# A nanobody interface with a NIPSNAP domain-containing protein

The target is a NIPSNAP domain-containing protein from Acidimicrobiia.

Target sequence: MVRMVRKAQVDSSDVARVRAWIERYTGYMAAADPEQVTVTSWMEAYGSYGQVYWMIDAPSLAVLDEFLERLPAEEGYREILKAGSELFVSGQTSDLLLKEV

Starting nanobody, numbered sequentially along the chain: EVQLVESGGGVVQPGGSLRLSCAASGFLSEYSILYWYRQAAGIERELIARIQNEDDIYYVDSVKGRFTISRDNSENTMYLQMNSLRAEDTGLYYCAKSNLGFRGQPAWKIWGQGTLVTVSS

Computed backbone of the complex, before any changes:
């Protein structure tokens, strides 16, 4: 089992627009391979507002890699990323790969 | 498992040429970023070339004009053509791959195991 943690810092005071975008992006990814890949989104309960985390779980790195290779090739995915481009701080995004112990 | 396998390393004279290959066991889309690194003995691994597409290619200054990176997505393979080889090009050559991140930044790298290039007279 592997987990990808995708982090981003919100850069907008329009809370409703940010939430709607997070739901759209999370839902798109969650629908891409629901038999193998689970996608959930989270924010910090305490501390500074605006740090968003996506937990992307897959049975293996091979499954996760194919998932990540396929999505950017889809027009719908790219349109969603474009629509959110101004909602997050540039340079404060990261991806972390974890494996189950 | 996702694997990258380098091949084409060997012993060559100064001024000679070698072509390295990096075969991926999985699918390579045009949206992944591919890299060549090299490591001389006692030195940290150095990025020498990077390609996303034909309009987005980087070379370190020490190899510019001598090395050419390319990719063939239909074969899930990347290449490094190395010409005018010098003794200082000796080292272990690794390929690597990253998927695109959230804002187009590269994610973690998946590494090959390396192929040895020795340039000696």
């Amino acid at each position: 089992m592997v987990r990808m943690v995708r982090k981003a810092q919100v850069d907008s005071s329009d809370v409703a627009r940010v939430r709607a975008w997070i739901e759209r992006y999370t839902g798109y990814m969650a629908a891409a391979d629901p038999e193998q890949v689970t996608v959930t989104s989270w924010m910090e309960a305490y501390g500074s507002y605006g740090q968003v985390y996506w937990m992307i779980d897959a049975p293996s790195l091979a499954v996760l890699d194919e998932f990540l290779e396929r999505l950017p090739a889809e027009e719908g995915y790219r349109e969603i990323l474009k629509a959110g481009s101004e909602l997050f701080v540039s340079g404060q995004t990261s991806d972390l790969l974890l494996k189950e112990v | 498992e996702v694997q990258l396998v380098e091949s084409g390393g060997g012993v060559v004279q100064p001024g000679g040429s070698l072509r390295l290959s990096c075969a991926a066991s999985g699918f390579l889309s045009e949206y992944s970023i591919l890299y060549w690194y090299r490591q001389a003995a006692g030195i940290e691994r150095e990025l020498i070339a990077r390609i996303q597409n034909e309009d987005d290619i980087y070379y370190v200054d020490s190899v510019k004009g001598r090395f050419t990176i390319s990719r063939d997505n239909s074969e899930n393979t990347m290449y490094l053509q190395m010409n005018s080889l010098r003794a200082e090009d000796t080292g272990l050559y690794y390929c690597a791959k990253s998927n695109l991140g959230f804002r187009g930044q590269p994610a973690w790298k998946i590494w090959g195991q390396g192929t040895l290039v020795t340039v000696s007279s």

All structures and outcomes here are computed, with each effect judged by how a prediction model scores the interface and nothing measured in a laboratory.

## CDR3, CDR1 and the target's helices

Trial 1 makes the replacement K97I in CDR3 of the starting nanobody, and predicted affinity is far lower. Lys97 forms salt bridges with the target's Asp65 and Glu69, about one helical turn apart. Isoleucine offers this acidic pair no charge, which may be why the variant cannot be placed on the target with confidence.

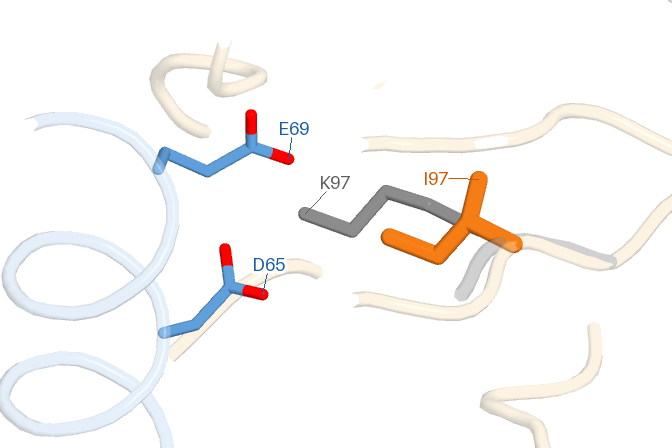
K97I laid onto the earlier pose, with the old side chain gray, the new one orange and target residues Asp65 and Glu69 blue. In every panel, a dashed line is a polar contact in that particular model; the description keeps to bonds found in a majority of the models.

In trial 2, Q105Y in CDR3 is expected to hurt greatly. Gln105 only grazes the target's Gly91 and Thr93, yet the tyrosine variant has no reliable binding geometry. Such light contacts do not explain the loss, though a rigid ring may be hard to accommodate here.

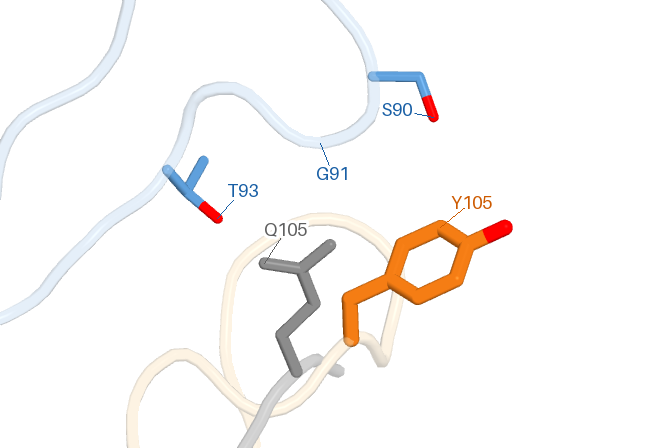
Q105Y beside target residues Ser90, Gly91 and Thr93.

Trial 3, N99E in CDR3, is far inferior to the start by the score. Asn99 rests against the target's Leu68 and hydrogen-bonds to Glu69, while the variant's placement is uncertain. Glutamate would bring a negative charge up to an acidic helix, so repulsion is a likely cause.

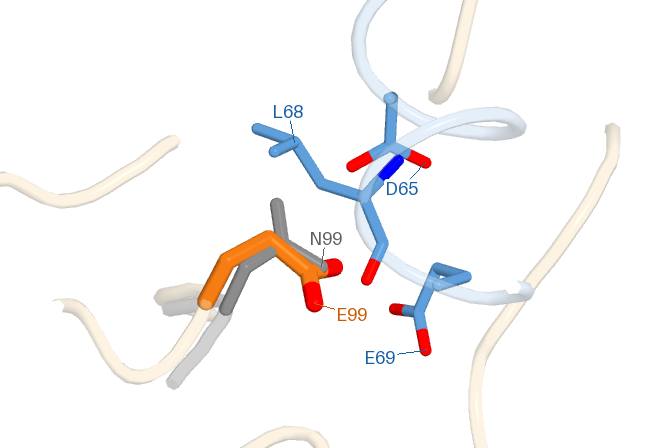
N99E laid onto the earlier pose, with target residues Asp65, Leu68 and Glu69.

Trial 4 moves to CDR1 with Y31V, which is predicted to be harmful. The ring of Tyr31 lies against the target's Pro72 and Ala73, and with valine no dependable arrangement emerges. Valine is hydrophobic, but probably too short to cover the same surface.

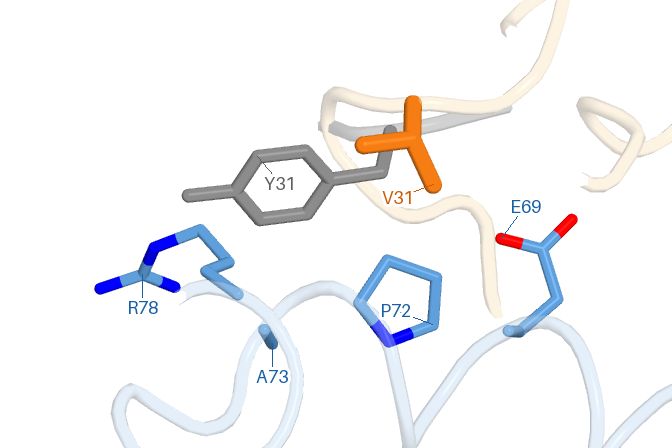
Y31V near target residues Pro72, Ala73 and Arg78.

With F102D in CDR3, trial 5 gives much lower predicted affinity. Phe102 occupies a largely hydrophobic pocket formed by the target's Arg6, Ala8, Trp21, Tyr25, Trp54, Leu81, Phe88 and Thr93. The variant is not confidently docked, presumably because aspartate is too small to fill the pocket and its charge is costly to bury. The starting design remains the current lead.

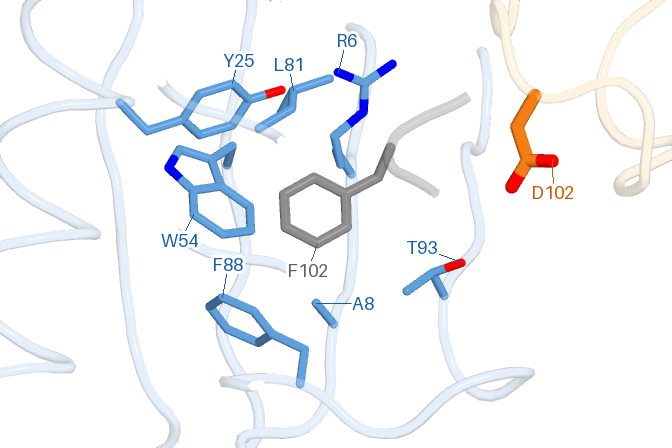
F102D laid onto the earlier pose, among target residues including Tyr25, Trp54, Leu81 and Phe88.

## The loop around Ser90 and the acidic helix

Trial 6 introduces R103L in CDR3 and is predicted to be helpful. Arg103 hydrogen-bonds to the target's Ser90 and to the backbone of Ser85 and Phe88, and touches Thr93. Leucine simply leans on Ser85, while the binder's neighboring Phe102 gains a backbone hydrogen bond to the target's Thr93.

One reading is that arginine's bonds barely repay the cost of ordering and desolvating a long, charged side chain, and that leucine lets the loop settle better. The R103L variant becomes the current lead.

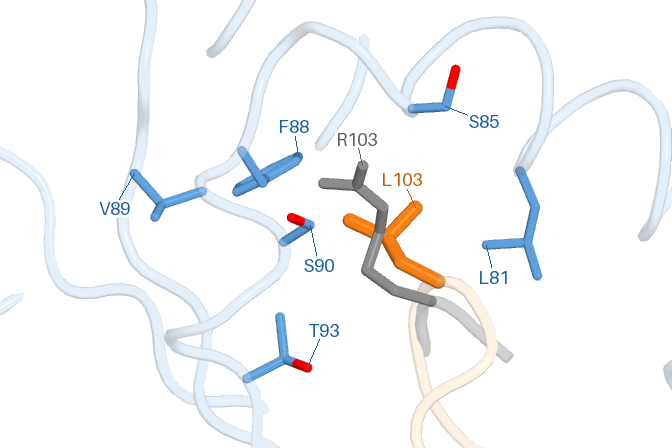
R103L with target residues Ser85, Phe88, Ser90 and Thr93.

Trial 7 pairs F27E in CDR1 with L100Q in CDR3, and the result is inferior by the score. In the current lead, Phe27 lies against the target's Glu69 and Leu100 brushes its Arg6. The variant's contacts cannot be assigned reliably. A carboxylate beside Glu69 is a plausible liability, but the two replacements are not tested separately.

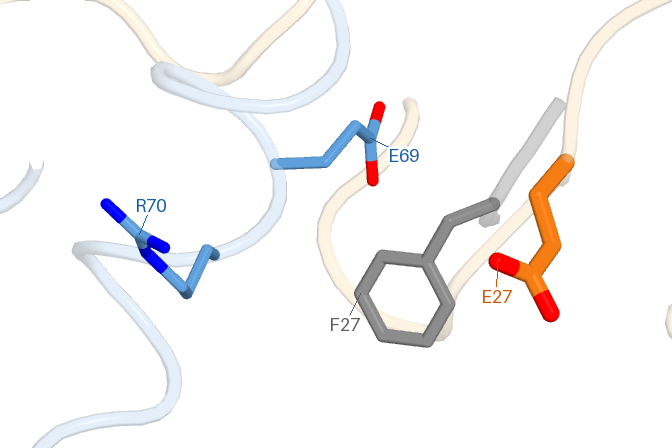
F27E beside target residues Glu69 and Arg70.

Q105E, the CDR3 replacement of trial 8, is predicted to be harmless but no improvement. Glutamine makes only glancing contact with the target's Ser90 and Thr93, whereas glutamate sits against Gly91 and hydrogen-bonds to its backbone and to Thr93. These bonds may merely replace bonds to water, and the replacement is not kept.

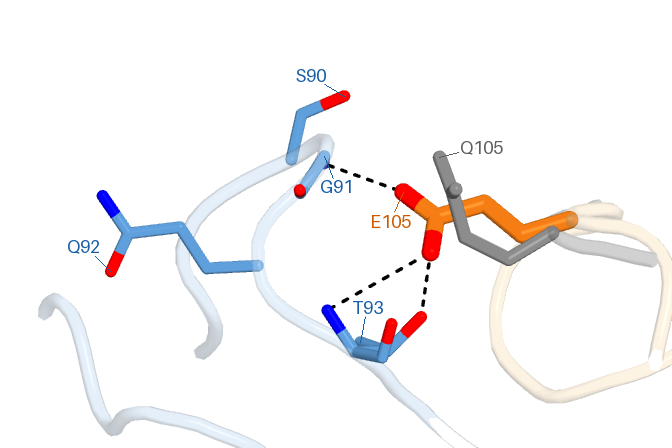
Q105E with target residues Ser90, Gly91, Gln92 and Thr93.

Trial 9 tests K97M in CDR3, and it is expected to hurt severely. Methionine cannot form lysine's salt bridges to the target's Asp65 and Glu69, and the modelled complex becomes uncertain. Since methionine is long and flexible like lysine, this result and that of K97I together point to the positive charge as the feature that matters.

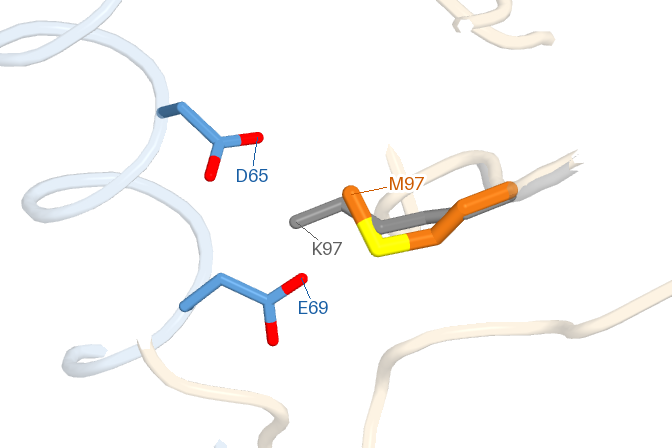
K97M laid onto the earlier pose, with target residues Asp65 and Glu69.

In trial 10, S32T in CDR1 leaves predicted affinity about the same. Both serine and threonine hydrogen-bond to the target's Glu69, and threonine adds some packing against it. The extra methyl group seems to fit without contributing much, so the current lead keeps serine.

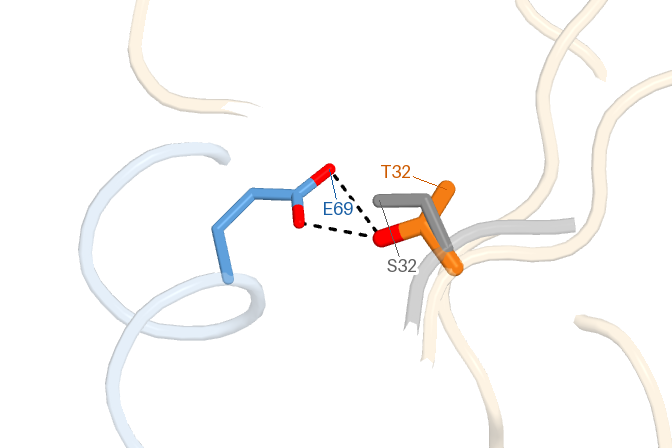
S32T next to target residue Glu69.

## The strands beside CDR3

Trial 11 combines A107S and W108F in CDR3, and predicted affinity is higher. Ala107 touches the target's Asp95, and serine keeps that contact while adding a hydrogen bond. Trp108 lies against the target's Met4, Leu64, Leu68, Asp95, Leu96 and Leu97; phenylalanine gives up Asp95 and Leu96 but reaches Leu61. Elsewhere, the binder's Asn99 and Ile110 gain packing against the target's Glu69 and Leu61 respectively, and its Ser29 loses packing against Glu69.

A hydroxyl suits the aspartate, and a smaller ring may sit well among the leucines, but neither replacement can be credited alone. Both are carried forward in the current lead.

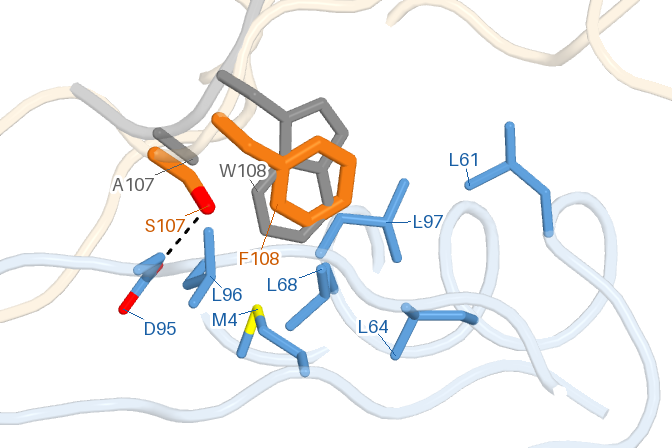
W108F and A107S with target residues including Met4, Leu61, Leu68, Asp95 and Leu97.

Trial 12, G101W in CDR3, is predicted to be very harmful. Gly101 scarcely meets the target's Arg6 and Asp95, whereas tryptophan presses against Arg6, Tyr25, Trp54 and Thr93. These residues also line the pocket for the binder's Phe102, which loses contact with Arg6 and Ala8. The binder's Asn99 also loses a hydrogen bond to the target's Asp65. The new ring appears to compete with an anchor that is already well seated.

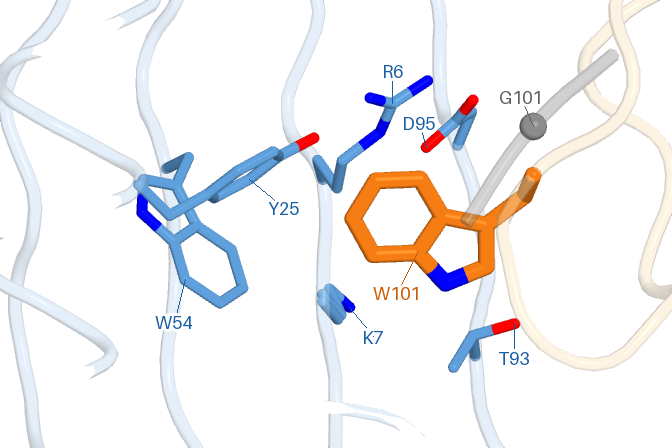
G101W among target residues Arg6, Tyr25, Trp54 and Thr93.

## The surface from Asp65 to Arg78

In trial 13, the CDR3 replacement N99Y is superior by the score. Asn99 hydrogen-bonds to the target's Asp65 and Glu69 and touches Leu68 and Glu69. Tyrosine retains only the bond to Asp65 but lies across all these residues, suggesting that a broad ring with a hydroxyl suits this partly acidic, partly hydrophobic face.

Other shifts may contribute. The binder's Ser29 gains packing against the target's Glu69 and a hydrogen bond to its backbone, and Tyr31 gains a bond to the target's Arg78. Meanwhile the binder's Ser32 loses its bond to Glu69, and Phe108 draws away from the target's Leu61 and Leu64. N99Y joins the current lead.

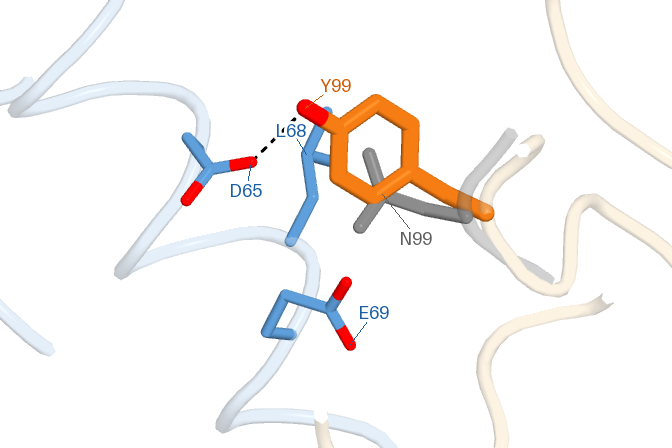
N99Y with target residues Asp65, Leu68 and Glu69.

Trial 14 changes the same position with Y99D, and predicted affinity is far lower. Tyrosine's contacts with the target's Asp65, Leu68 and Glu69 give way to a complex with no trustworthy geometry. Aspartate is nearly the size of the tolerated asparagine, so charge repulsion, as with N99E, is a better explanation than loss of the ring alone.

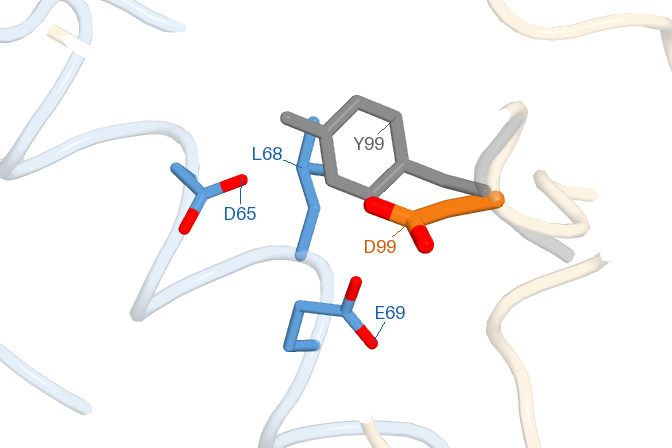
Y99D laid onto the earlier pose, with target residues Asp65, Leu68 and Glu69.

Trial 15 makes S29R and Y31F in CDR1, and the pair is about level with the current lead by the score. Arg29 keeps a backbone hydrogen bond and packing with the target's Glu69, trading serine's other bonds for a salt bridge to Glu66 and contact with Arg70. Phe31 still covers the target's Pro72, Ala73 and Arg78, without tyrosine's bond to Arg78.

Nearby, the binder's Ser32 regains its bond to Glu69, Phe27 leaves that residue, and Leu100 meets the target's Pro72. Gains and losses may cancel, and neither replacement is kept.

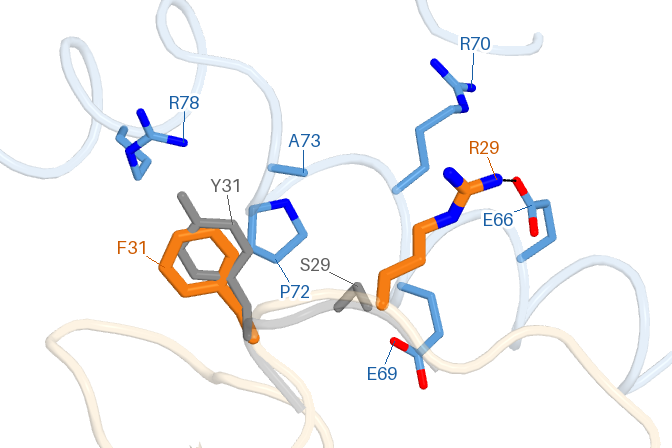
Y31F and S29R with target residues Glu66, Glu69, Arg70, Pro72, Ala73 and Arg78.

S32R, made in CDR1 in trial 16, is expected to hurt greatly. Ser32 only skims the target's Glu69, while arginine forms salt bridges with Asp65 and Glu69 and bonds to the Asp65 backbone. However, the binder's Lys97 loses its bridge to Glu69, Ser29 its bond to that residue's backbone, and Tyr31 its packing against the target's Arg78. Although its charge is complementary, arginine seems to displace partners that serve this helix better.

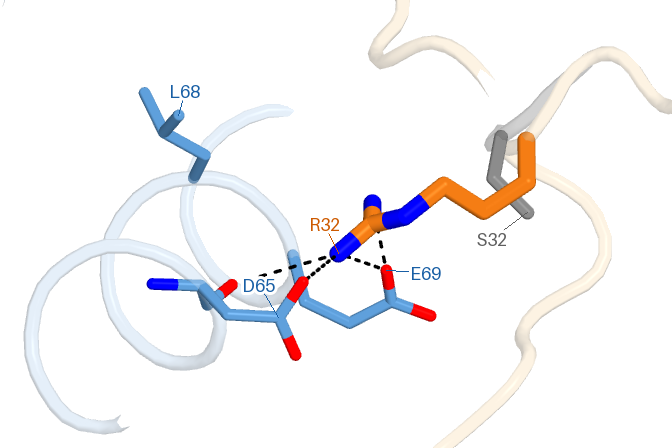
S32R with target residues Asp65, Leu68 and Glu69.

Trial 17 returns to S32T, now alongside Tyr99, and it is predicted to be harmless, with no clear gain. Threonine turns serine's faint contact with the target's Glu69 into a hydrogen bond and packing, and the binder's Leu100 reaches the target's Pro72. The binder's Phe27 and Ser29 lose their packing against Glu69, which may offset this. The current lead is unchanged.

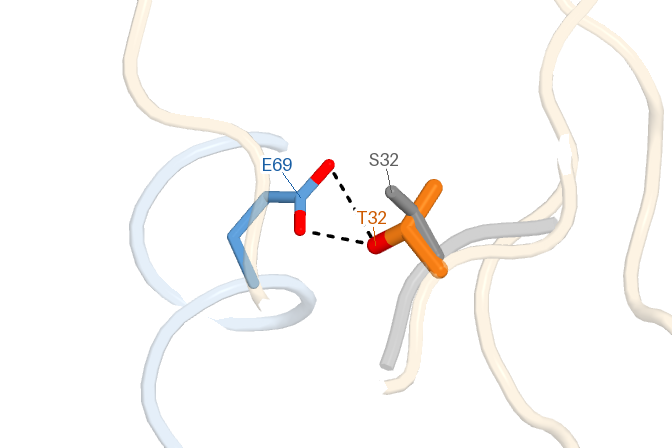
S32T beside target residue Glu69.

## The aromatic pocket and its rim

Trial 18 joins L28I in CDR1 to F102Y in CDR3, and predicted affinity is lower. Leu28 barely reaches the target's Glu69, and isoleucine has no steady contact. Tyr102 stays in the pocket, bonding to the backbone of the target's Gly84 and through its own backbone to Thr93, but loses Arg6, Tyr25 and Trp54.

CDR1 also rearranges: Phe27 gains contacts with the target's Asp65 and Glu66, and Ser32 bonds to Glu69, while Ser29 loses much of its hold there. The added hydroxyl may shift the ring in the pocket, though a contribution from L28I cannot be excluded. Neither is kept.

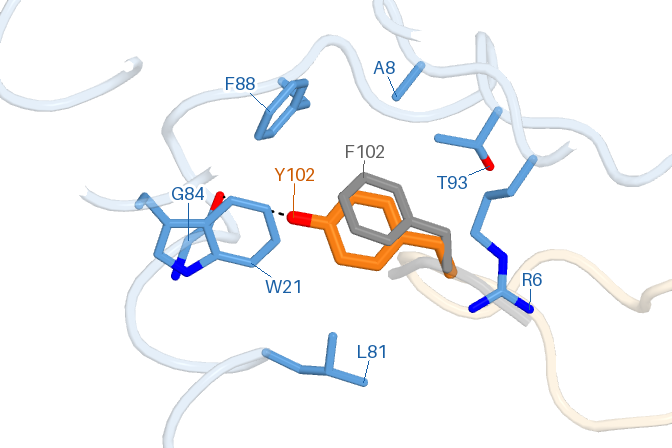
F102Y among target residues including Trp21, Leu81, Gly84, Phe88 and Thr93.

In trial 19, S32T in CDR1 and Q105E in CDR3 together leave predicted affinity essentially unchanged. Threonine again strengthens a faint contact with the target's Glu69, as the binder's Ser29 loses packing there. Gln105 hydrogen-bonds to both the side chain and backbone of the target's Thr93; glutamate exchanges the backbone bond for one to Gly91 and lies against both residues. The binder's Leu103 also meets Thr93. Two individually neutral replacements remain neutral together and are not adopted.

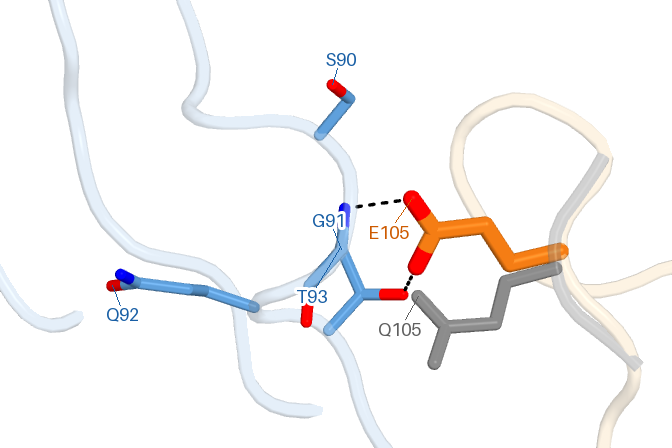
Q105E near target residues Ser90, Gly91, Gln92 and Thr93.

## The whole interface

The best design of the series is that of trial 13, which carries N99Y, R103L, A107S and W108F, all in CDR3. It is far superior to the start by the score, and its interface is predicted with confidence.

Final sequence: EVQLVESGGGVVQPGGSLRLSCAASGFLSEYSILYWYRQAAGIERELIARIQNEDDIYYVDSVKGRFTISRDNSENTMYLQMNSLRAEDTGLYYCAKSYLGFLGQPSFKIWGQGTLVTVSS

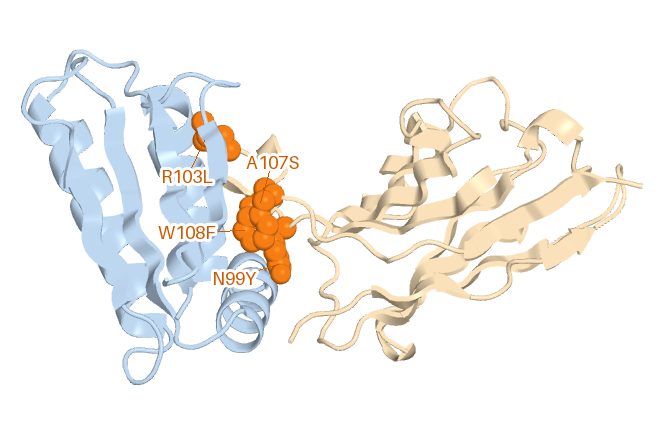
The final complex, with the target pale blue, the binder pale orange and side chains that differ from the start as orange spheres.

The predictions favor a binder with two anchors: phenylalanine at position 102 in the target's aromatic pocket, and a positive charge at 97 facing the target's Asp65 and Glu69. Around these, they favor tyrosine at 99 along the acidic helix, leucine over arginine at 103, and the pairing of Ser107 and Phe108 against the target's Asp95 and the adjacent hydrophobic patch. An aromatic ring appears to suit binder position 31, a small hydroxyl side chain 32, and glutamine or glutamate 105.

They disfavor acidic residues at binder positions 99 and 102, uncharged hydrophobic residues at 97, and the bulky side chains tried at 32, 101 and 105. Added contacts are a poor guide on their own, since Arg32 and Trp101 both make plausible new ones while disturbing an anchor, and both give much lower predicted affinity.